An arginine stands on a strand of the target, a Klebsiella TolA C-terminal domain-containing protein, offering both a positive charge and a flat surface for packing. The binder, a 121-residue nanobody, meets it with CDR2 and lays CDR3 along a nearby helix.

Target sequence: SDQSPQANVSRYLTQVQRAIFAKIDQPASWQGQKCSVRLTLQRDGTVHNPAVESGDPALCAAVMSALNEAKIPPAPDEKTYQTSSHVVLDFR

Starting nanobody: QVQLVESGGGLVQAGGSLRLSCAASGFTFSSNSMHWYRQAPGKEREWVADISSSGSSTHYADSVKGRFTISRDNAKNTVYLQMNSLKPEDTAVYYCNVFLWEDTEQIDPYWGQGTQVTVSS

The predicted pose of the binder on its target:
């Protein structure tokens, strides 16, 4: 079912990545570059301890700046929060 | 197809040690961060530790810091959890986990079947 715990985690983390990506300036100018960032998401959607794991330094700086602007939604339920809060997200 | 197979669980007395292994296949292991989670009876699955793709960065839940060590061997596609100074509250099924980004469209979680750790007083 689309309401499975795995589907809920997938949907939420994708939504989080998209919310951050939406705040990257001039995304077409980064074509071919990648940045991976580790996040600790709180139940209410705030981000703690963001850290670059790998990638193009300029794109990663843009991602870290976008994190300050992003409107990240809260996790939809406790189970999703507990199994998605420590994650590495890719931006490209 | 993605497979994660945990092993190394068992029954141990409080204060003892166990080493868990997770053999991974079906994805580029050396390009992905790996996680350990655990689930005690009647509780939600909780994060325990994770390790970056190169192994250079590790993170731990407060409840296990100083007692557990995560490591990986990228040549063997295996992630490990060394558990020392075990306590009864560490009793749980331990799961290996990876999040994979599927063709830039969505992030999917993958889990092993788990390995039981039981710590007796």
């Amino acid at each position: 079912s689309d309401q499975s715990p795995q589907a809920n985690v997938s949907r939420y983390l994708t939504q989080v990545q998209r919310a951050i990506f939406a705040k990257i300036d001039q995304p077409a100018s980064w074509q071919g570059q990648k940045c991976s960032v580790r996040l600790t998401l709180q139940r209410d959607g705030t981000v703690h301890n963001p850290a670059v794991e790998s990638g193009d330094p300029a794109l990663c700086a843009a991602v870290m700046s976008a994190l300050n602007e992003a409107k990240i939604p809260p996790a939809p339920d406790e189970k999703t929060y507990q199994t998605s809060s420590h994650v590495v997200l890719d931006f490209r | 197809q993605v497979q994660l197979v945990e092993s190394g669980g068992g029954l141990v007395q409080a204060g003892g040690s166990l080493r868990l292994s997770c053999a991974a296949s079906g994805f580029t292991f050396s390009s992905n961060s790996m996680h350990w989670y655990r689930q005690a009876p009647g509780k939600e699955r909780e994060w325990v530790a994770d390790i970056s793709s190169s192994g250079s960065s590790t993170h731990y839940a407060d409840s296990v810091k100083g007692r557990f060590t995560i490591s990986r061997d990228n040549a063997k596609n295996t992630v490990y959890l060394q558990m020392n100074s075990l306590k009864p509250e560490d009793t749980a099924v331990y799961y290996c986990n990876v999040f994979l980004w599927e063709d830039t469209e969505q992030i999917d979680p993958y889990w092993g079947q788990g390995t039981q750790v039981t710590v007796s007083s």

Numbering is sequential along each chain, and every swap is in the binder. However plausible, the structures and binding effects here are computed, not measured.

Binder Asp50 forms a salt bridge with that arginine, Arg38, while binder Ile107 rests on target Leu13 and makes backbone hydrogen bonds to Ser10 and Thr14. Would p.Asp50Tyr with p.Ile107Ser help or hurt the interaction? Hurt badly, by prediction. No reliable binding pose emerges, plausibly because a charge pair and a hydrophobic contact disappear together.

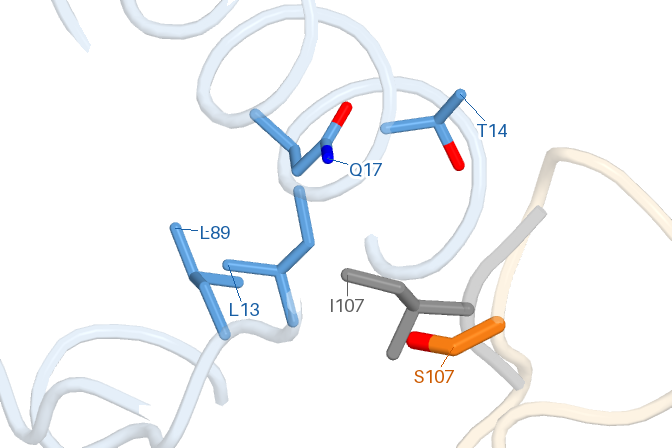
The p.Ile107Ser swap laid onto the earlier pose, with the old side chain gray, the new orange, and target Leu13, Thr14, Gln17 and Leu89 blue. Dashes in these pictures mark polar contacts in a single prediction; the discussion ignores those that don't recur across predictions.

Binder Ser33 hydrogen-bonds to target Glu53 and touches Val88. Tighter or looser binding after p.Ser33Met, joined by p.Ile107Leu at the helix? Much looser, as modelled, with no dependable placement. Methionine cannot replace the hydroxyl's bond, and leucine branches differently from isoleucine; either could matter.

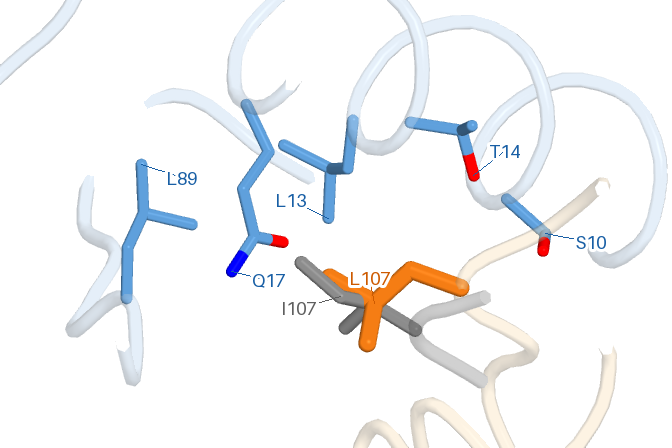
The p.Ile107Leu swap near target Ser10, Leu13 and Thr14.

Binder Ser52 lies against target Glu53. How does p.Ser52Arg, with p.Ile107Tyr over target Leu13, change affinity? It is predicted to fall sharply. The complex becomes uncertain, perhaps because two larger side chains are hard to accommodate.

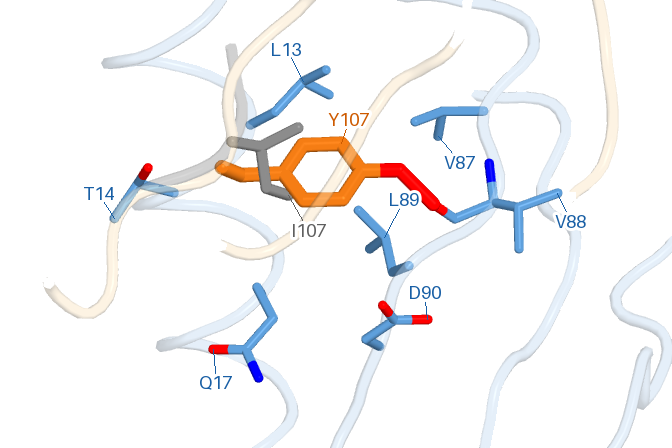
The p.Ile107Tyr swap near target Leu13, Gln17 and Leu89.

Binder Gln106 leans on target Thr14. Would p.Gln106Asp help or hurt, alongside p.Asp50Ala at the bridge to target Arg38? Hurt greatly, the prediction says. No clear pose is found; the missing salt bridge is a reasonable suspect, though the new aspartate may contribute.

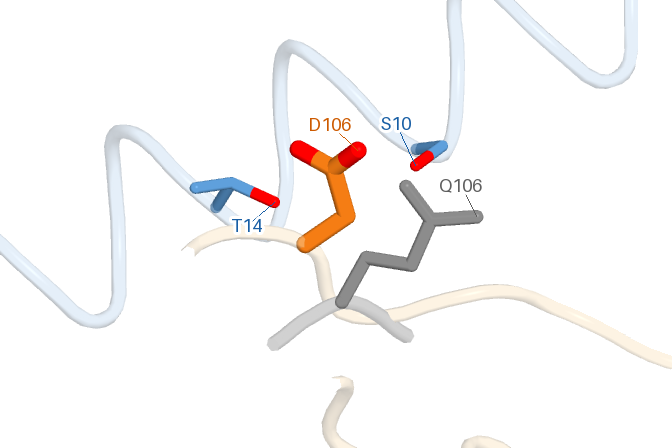
The p.Gln106Asp swap beside target Ser10 and Thr14.

Binder Phe99 covers target Val87 and shares target Leu13 with binder Ile107. Tighter or looser after p.Phe99Thr and p.Ile107Arg? Far looser binding is expected. The nanobody has no settled position, possibly because a charge now faces a hydrophobic patch.

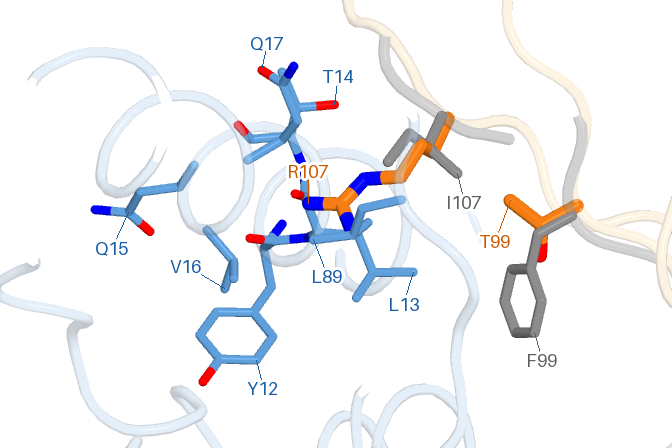
The p.Phe99Thr and p.Ile107Arg swaps laid onto the earlier pose, near target Leu13, Gln17 and Leu89.

Binder His35 hydrogen-bonds to the backbone of target His86, and the backbone of binder Ser53 to target Glu53. What do p.His35Leu and p.Ser53Arg do to affinity? They lower it steeply in the computation. No trustworthy pose remains. Leucine cannot hydrogen-bond to the strand, and arginine may crowd its neighbours.

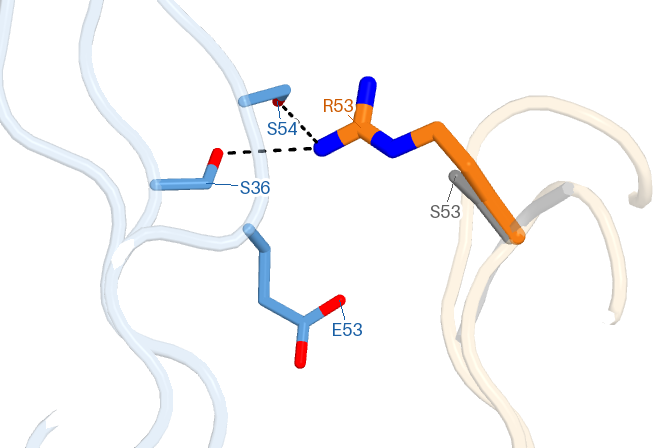
The p.Ser53Arg swap near target Ser36, Glu53 and Ser54.

Binder Thr104 bonds through its backbone to target Arg18; binder Pro109 does likewise to target Gln6 and nestles against Gln6 and Val9. Would p.Thr104Glu with p.Pro109Thr help or hurt? Hurt severely, as predicted, leaving the arrangement unresolved. Losing proline's rigid ring may unsettle CDR3.

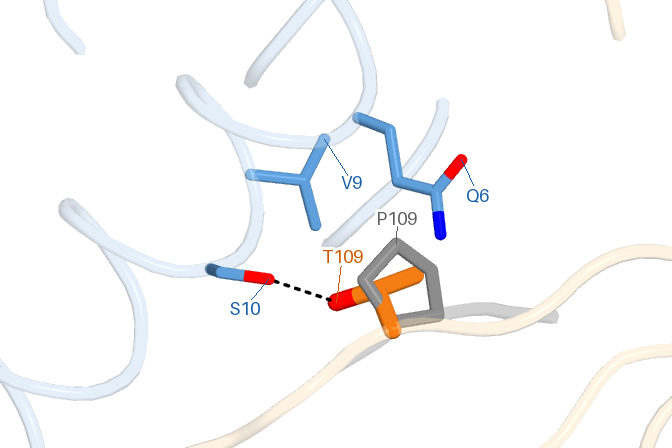
The p.Pro109Thr swap beside target Gln6, Val9 and Ser10.

Binder His59 touches and hydrogen-bonds to target Arg38, while the backbone of binder Glu105 bonds to target Arg18. Tighter or looser after p.His59Phe and p.Glu105Asp? Much looser, by computation. Phe59 keeps only the packing, Asp105 trades the backbone bond for a salt bridge to Arg18, and binder Ser33 loses its bond to target Glu53. The new charge pair apparently cannot repay those losses.

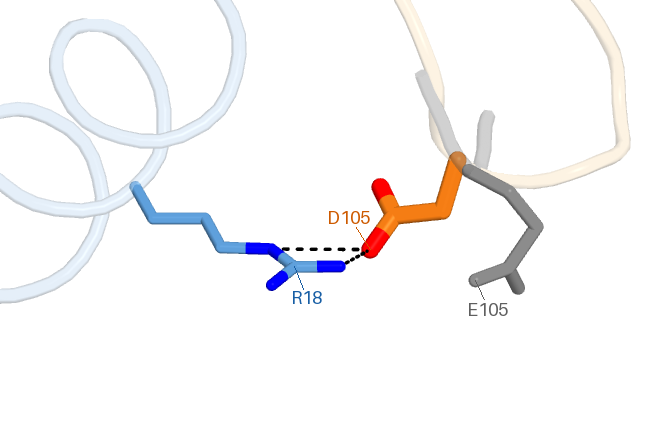
The p.Glu105Asp swap beside target Arg18.

How does affinity change with p.Asp50Ser, at the bridge to target Arg38, and p.Phe99Met, over target Leu13 and Val87? A large drop is predicted, with no credible pose. Tyrosine, alanine and serine at binder position 50 all remove the charge, suggesting that it matters, though each comes with another swap.

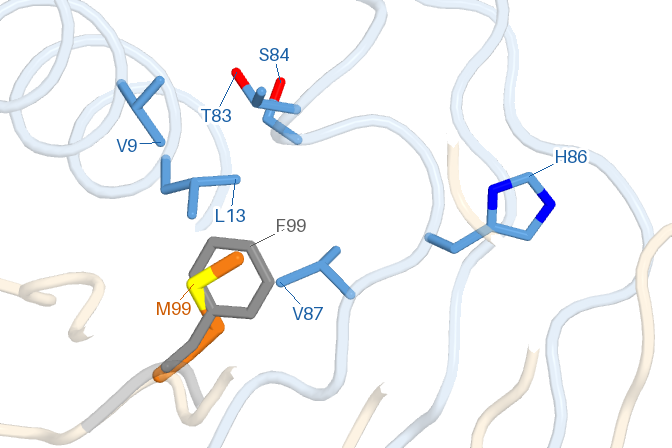
The p.Phe99Met swap near target Leu13, His86 and Val87.

Would p.Phe99Arg and p.Ile107Arg, replacing the side chains that cover target Leu13, help or hurt? Hurt considerably, in the model. Placement is unreliable, and burying two positive charges near a leucine is probably costly.

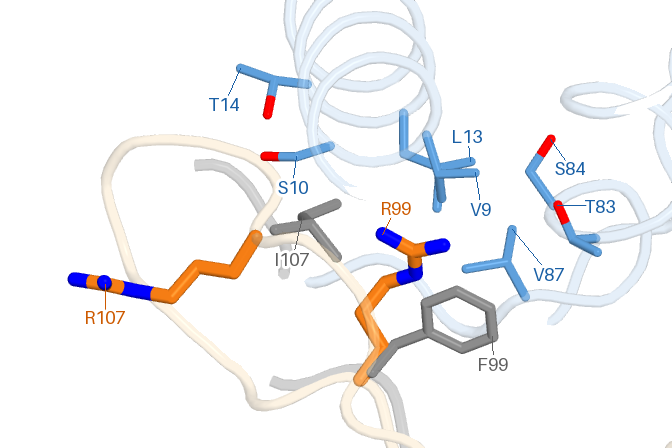
The p.Phe99Arg and p.Ile107Arg swaps laid onto the earlier pose, near target Val9, Leu13 and Val87.

Binder Ser53 and Glu105 make backbone bonds to target Glu53 and Arg18, respectively. Tighter or looser after p.Ser53Thr and p.Glu105Phe? Looser, by prediction. Thr53 makes no lasting contact. Phe105 lies against target Arg18 and Phe21 and bonds through its backbone to Thr14, while binder Ile107 loses its own bond there. The new packing may pull the loop out of register.

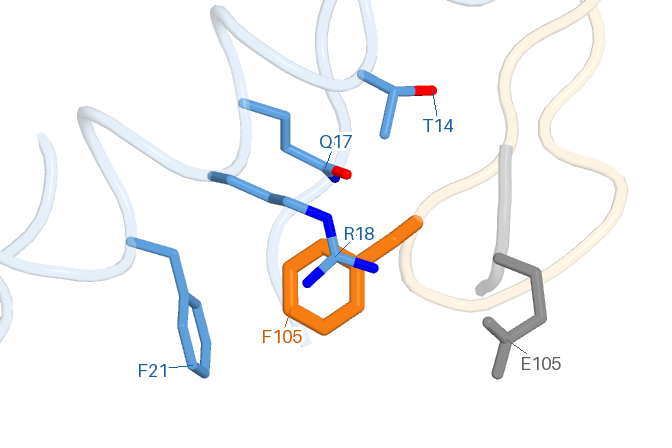
The p.Glu105Phe swap near target Thr14, Arg18 and Phe21.

Binder Asp108 hydrogen-bonds to target Ser10, as binder His59 does to target Arg38. How do p.His59Arg and p.Asp108Tyr change affinity? They are expected to lower it. Arg59 bonds to target Thr40 and the Leu39 backbone but presses against the similarly charged Arg38, while Tyr108 merely touches Ser10. Repulsion and the lost bonds probably outweigh the gains.

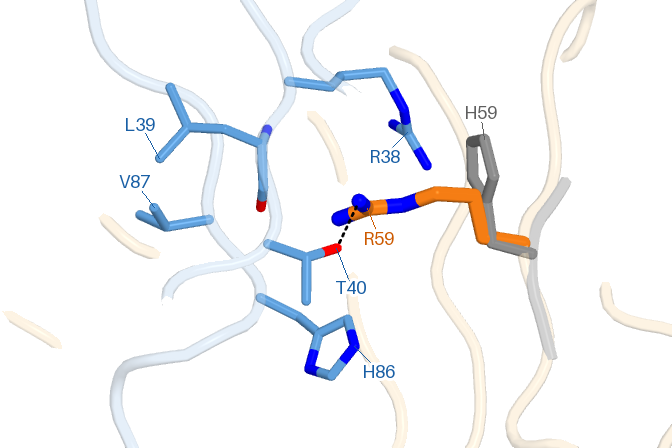
The p.His59Arg swap near target Arg38, Leu39 and Thr40.

Binder Ser33 and Ser52 both meet target Glu53. Would p.Ser33Asp with p.Ser52Ala help or hurt? Hurt a great deal, as computed. No convincing complex forms, perhaps because aspartate sets one negative charge against another.

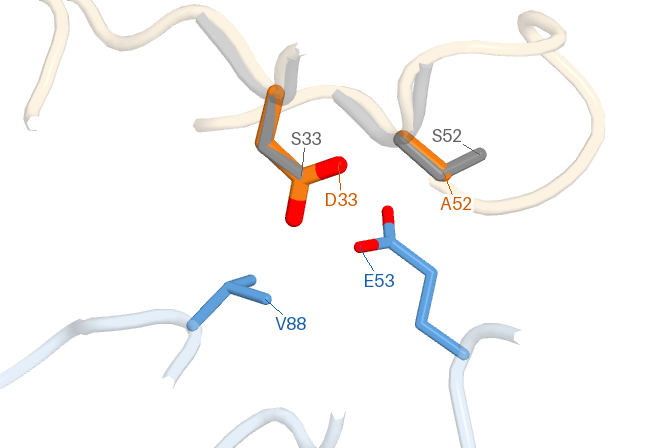
The p.Ser33Asp and p.Ser52Ala swaps laid onto the earlier pose, beside target Glu53 and Val88.

Tighter or looser when those same serines beside target Glu53 undergo p.Ser33Tyr and p.Ser52Lys? Looser, the model says. Lys52 gains a salt bridge to Glu53 and a bond to its backbone, and Tyr33 touches target Arg38, Glu53 and Val88. However, binder His35 loses its bond to target His86, and binder Phe99 leaves target Val87. Added bulk may disturb the fit along the strand.

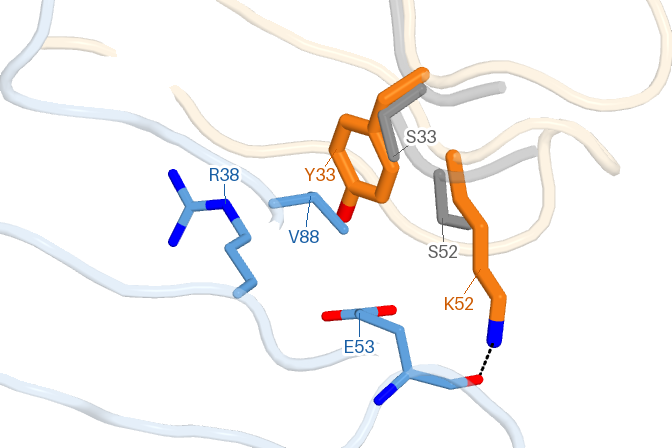
The p.Ser33Tyr and p.Ser52Lys swaps near target Arg38, Glu53 and Val88.

Binder Glu105 and Ile107 hold the target helix between Ser10 and Arg18. How do p.Glu105His and p.Ile107Trp change affinity? Predicted affinity falls a long way. His105 only grazes target Thr14 and Arg18. Trp107 keeps the old contacts and reaches target Leu89 and Asp90, but binder Arg45 parts from target Thr83. The large ring may shift the nanobody as the neighbouring grip weakens.

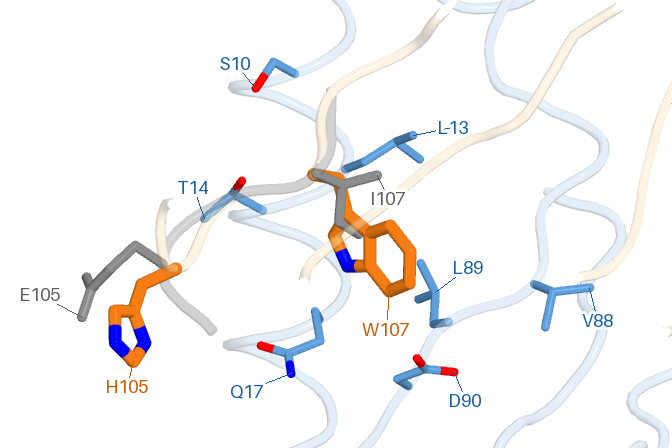
The p.Glu105His and p.Ile107Trp swaps near target Leu13, Thr14, Leu89 and Asp90.

Would p.Ser52Arg, next to target Glu53, and p.Phe99Tyr, over target Leu13 and Val87, help or hurt? Hurt markedly, by prediction. Without a reliable pose, contacts cannot explain why. The starting nanobody remains the best design so far.

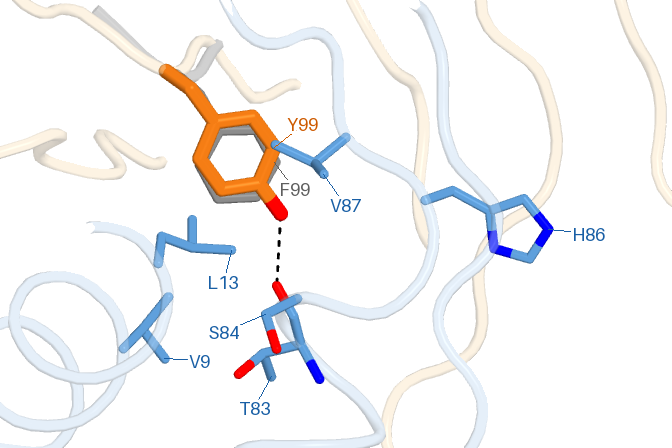
The p.Phe99Tyr swap near target Leu13, Thr83 and Val87.

Binder Trp101 rests on target Gln17, and binder Phe99 on target Leu13 and Val87. Tighter or looser after p.Phe99Asn and p.Trp101Arg? Tighter, as modelled, and both swaps carry forward. Asn99 still touches Leu13, while Arg101 bonds to the backbone of target Asp90 and lies against Arg92 despite their like charges. Binder Pro109 gains contact with target Ser10, though binder Glu105 loses its backbone bond to target Arg18. Shedding aromatic bulk may let CDR3 settle, but neither swap can take sole credit.

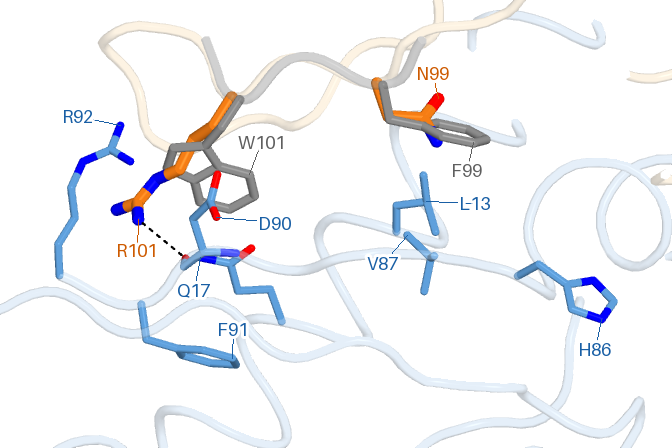
The p.Phe99Asn and p.Trp101Arg swaps near target Leu13, Gln17, Asp90 and Arg92.

Binder Arg101 now sits by target Asp90 and Arg92, and binder His35 still bonds to the target His86 backbone. How do p.His35Tyr and p.Arg101Lys change affinity? They are predicted to raise it, giving a new best design so far. Tyr35 touches target Val87 and bonds to the Val88 backbone, while Lys101 bonds to target Gln17. Binder Ser57 gains a bond to target Glu53, and binder Glu105 recovers its backbone bond. A better strand fit, relief from repulsion, or both may be responsible.

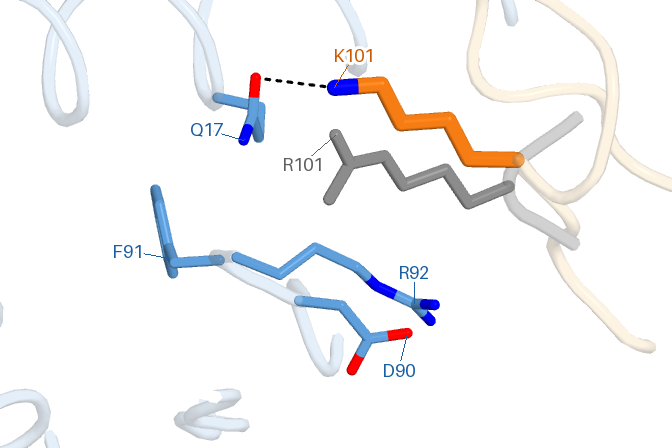
The p.Arg101Lys swap near target Gln17, Asp90 and Arg92.

Binder Tyr35 holds target Val87 and Val88, while binder Ile107 now touches target Leu13 and Gln17. Would p.Tyr35His with p.Ile107Val help or hurt? Hurt, in the prediction, so neither is kept. Val107 retains the helix contacts and adds target Leu89, while His35 returns to the target His86 backbone. Binder Ser57 loses its bond to target Glu53, and binder Glu105 its backbone bond and salt bridge to target Arg18. This reversal hints that Tyr35 supports the wider interface, though valine may share the blame.

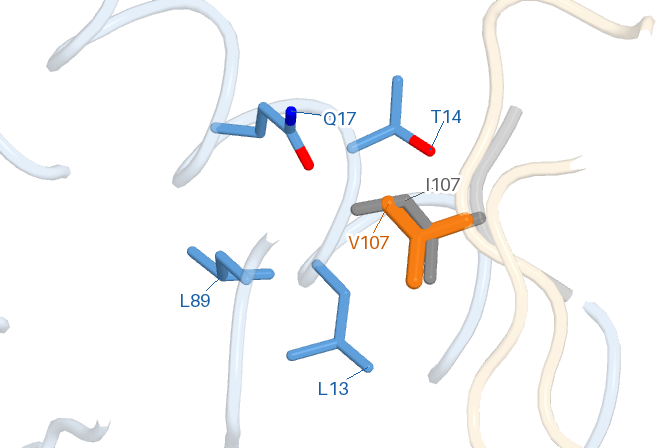
The p.Ile107Val swap near target Leu13, Gln17 and Leu89.

The best design overall carries p.His35Tyr, p.Phe99Asn and p.Trp101Lys. Its interface is modelled with confidence, and it is predicted to bind far better than the start.

Final nanobody: QVQLVESGGGLVQAGGSLRLSCAASGFTFSSNSMYWYRQAPGKEREWVADISSSGSSTHYADSVKGRFTISRDNAKNTVYLQMNSLKPEDTAVYYCNVNLKEDTEQIDPYWGQGTQVTVSS

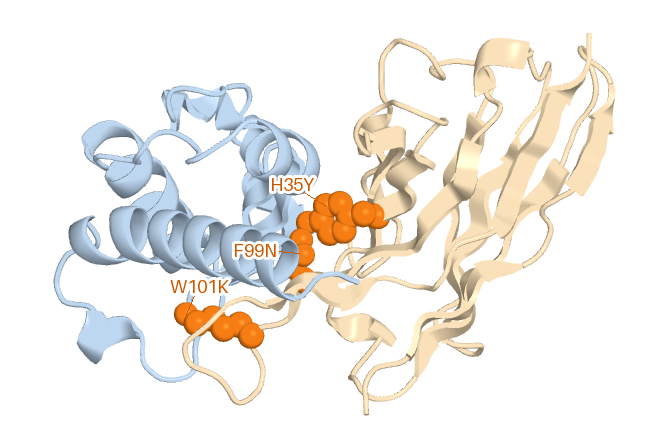
The whole final complex, with the target pale blue, the binder pale orange and the changed side chains as orange spheres.

Because the swaps come in pairs, preferences at single positions are inferences. Along the target's strands, the predictions favor binder Asp50 and His59 as acidic and hydrogen-bonding partners for Arg38, binder Tyr35 against target Val87 and Val88, and small serines around target Glu53. Along the helix, they favor binder Ile107 and Pro109 for packing and backbone bonds, Glu105 facing target Arg18, and Asp108 facing target Ser10. Between these regions, they favor compact, polar Asn99 together with flexible Lys101 over the original aromatics, while binder framework residues Tyr37, Arg45, Trp47 and Trp111 cover target Thr83 and His86. They argue against like charges beside target Arg38 or Glu53, arginine over target Leu13, and bulky side chains that gain local contacts at the expense of others.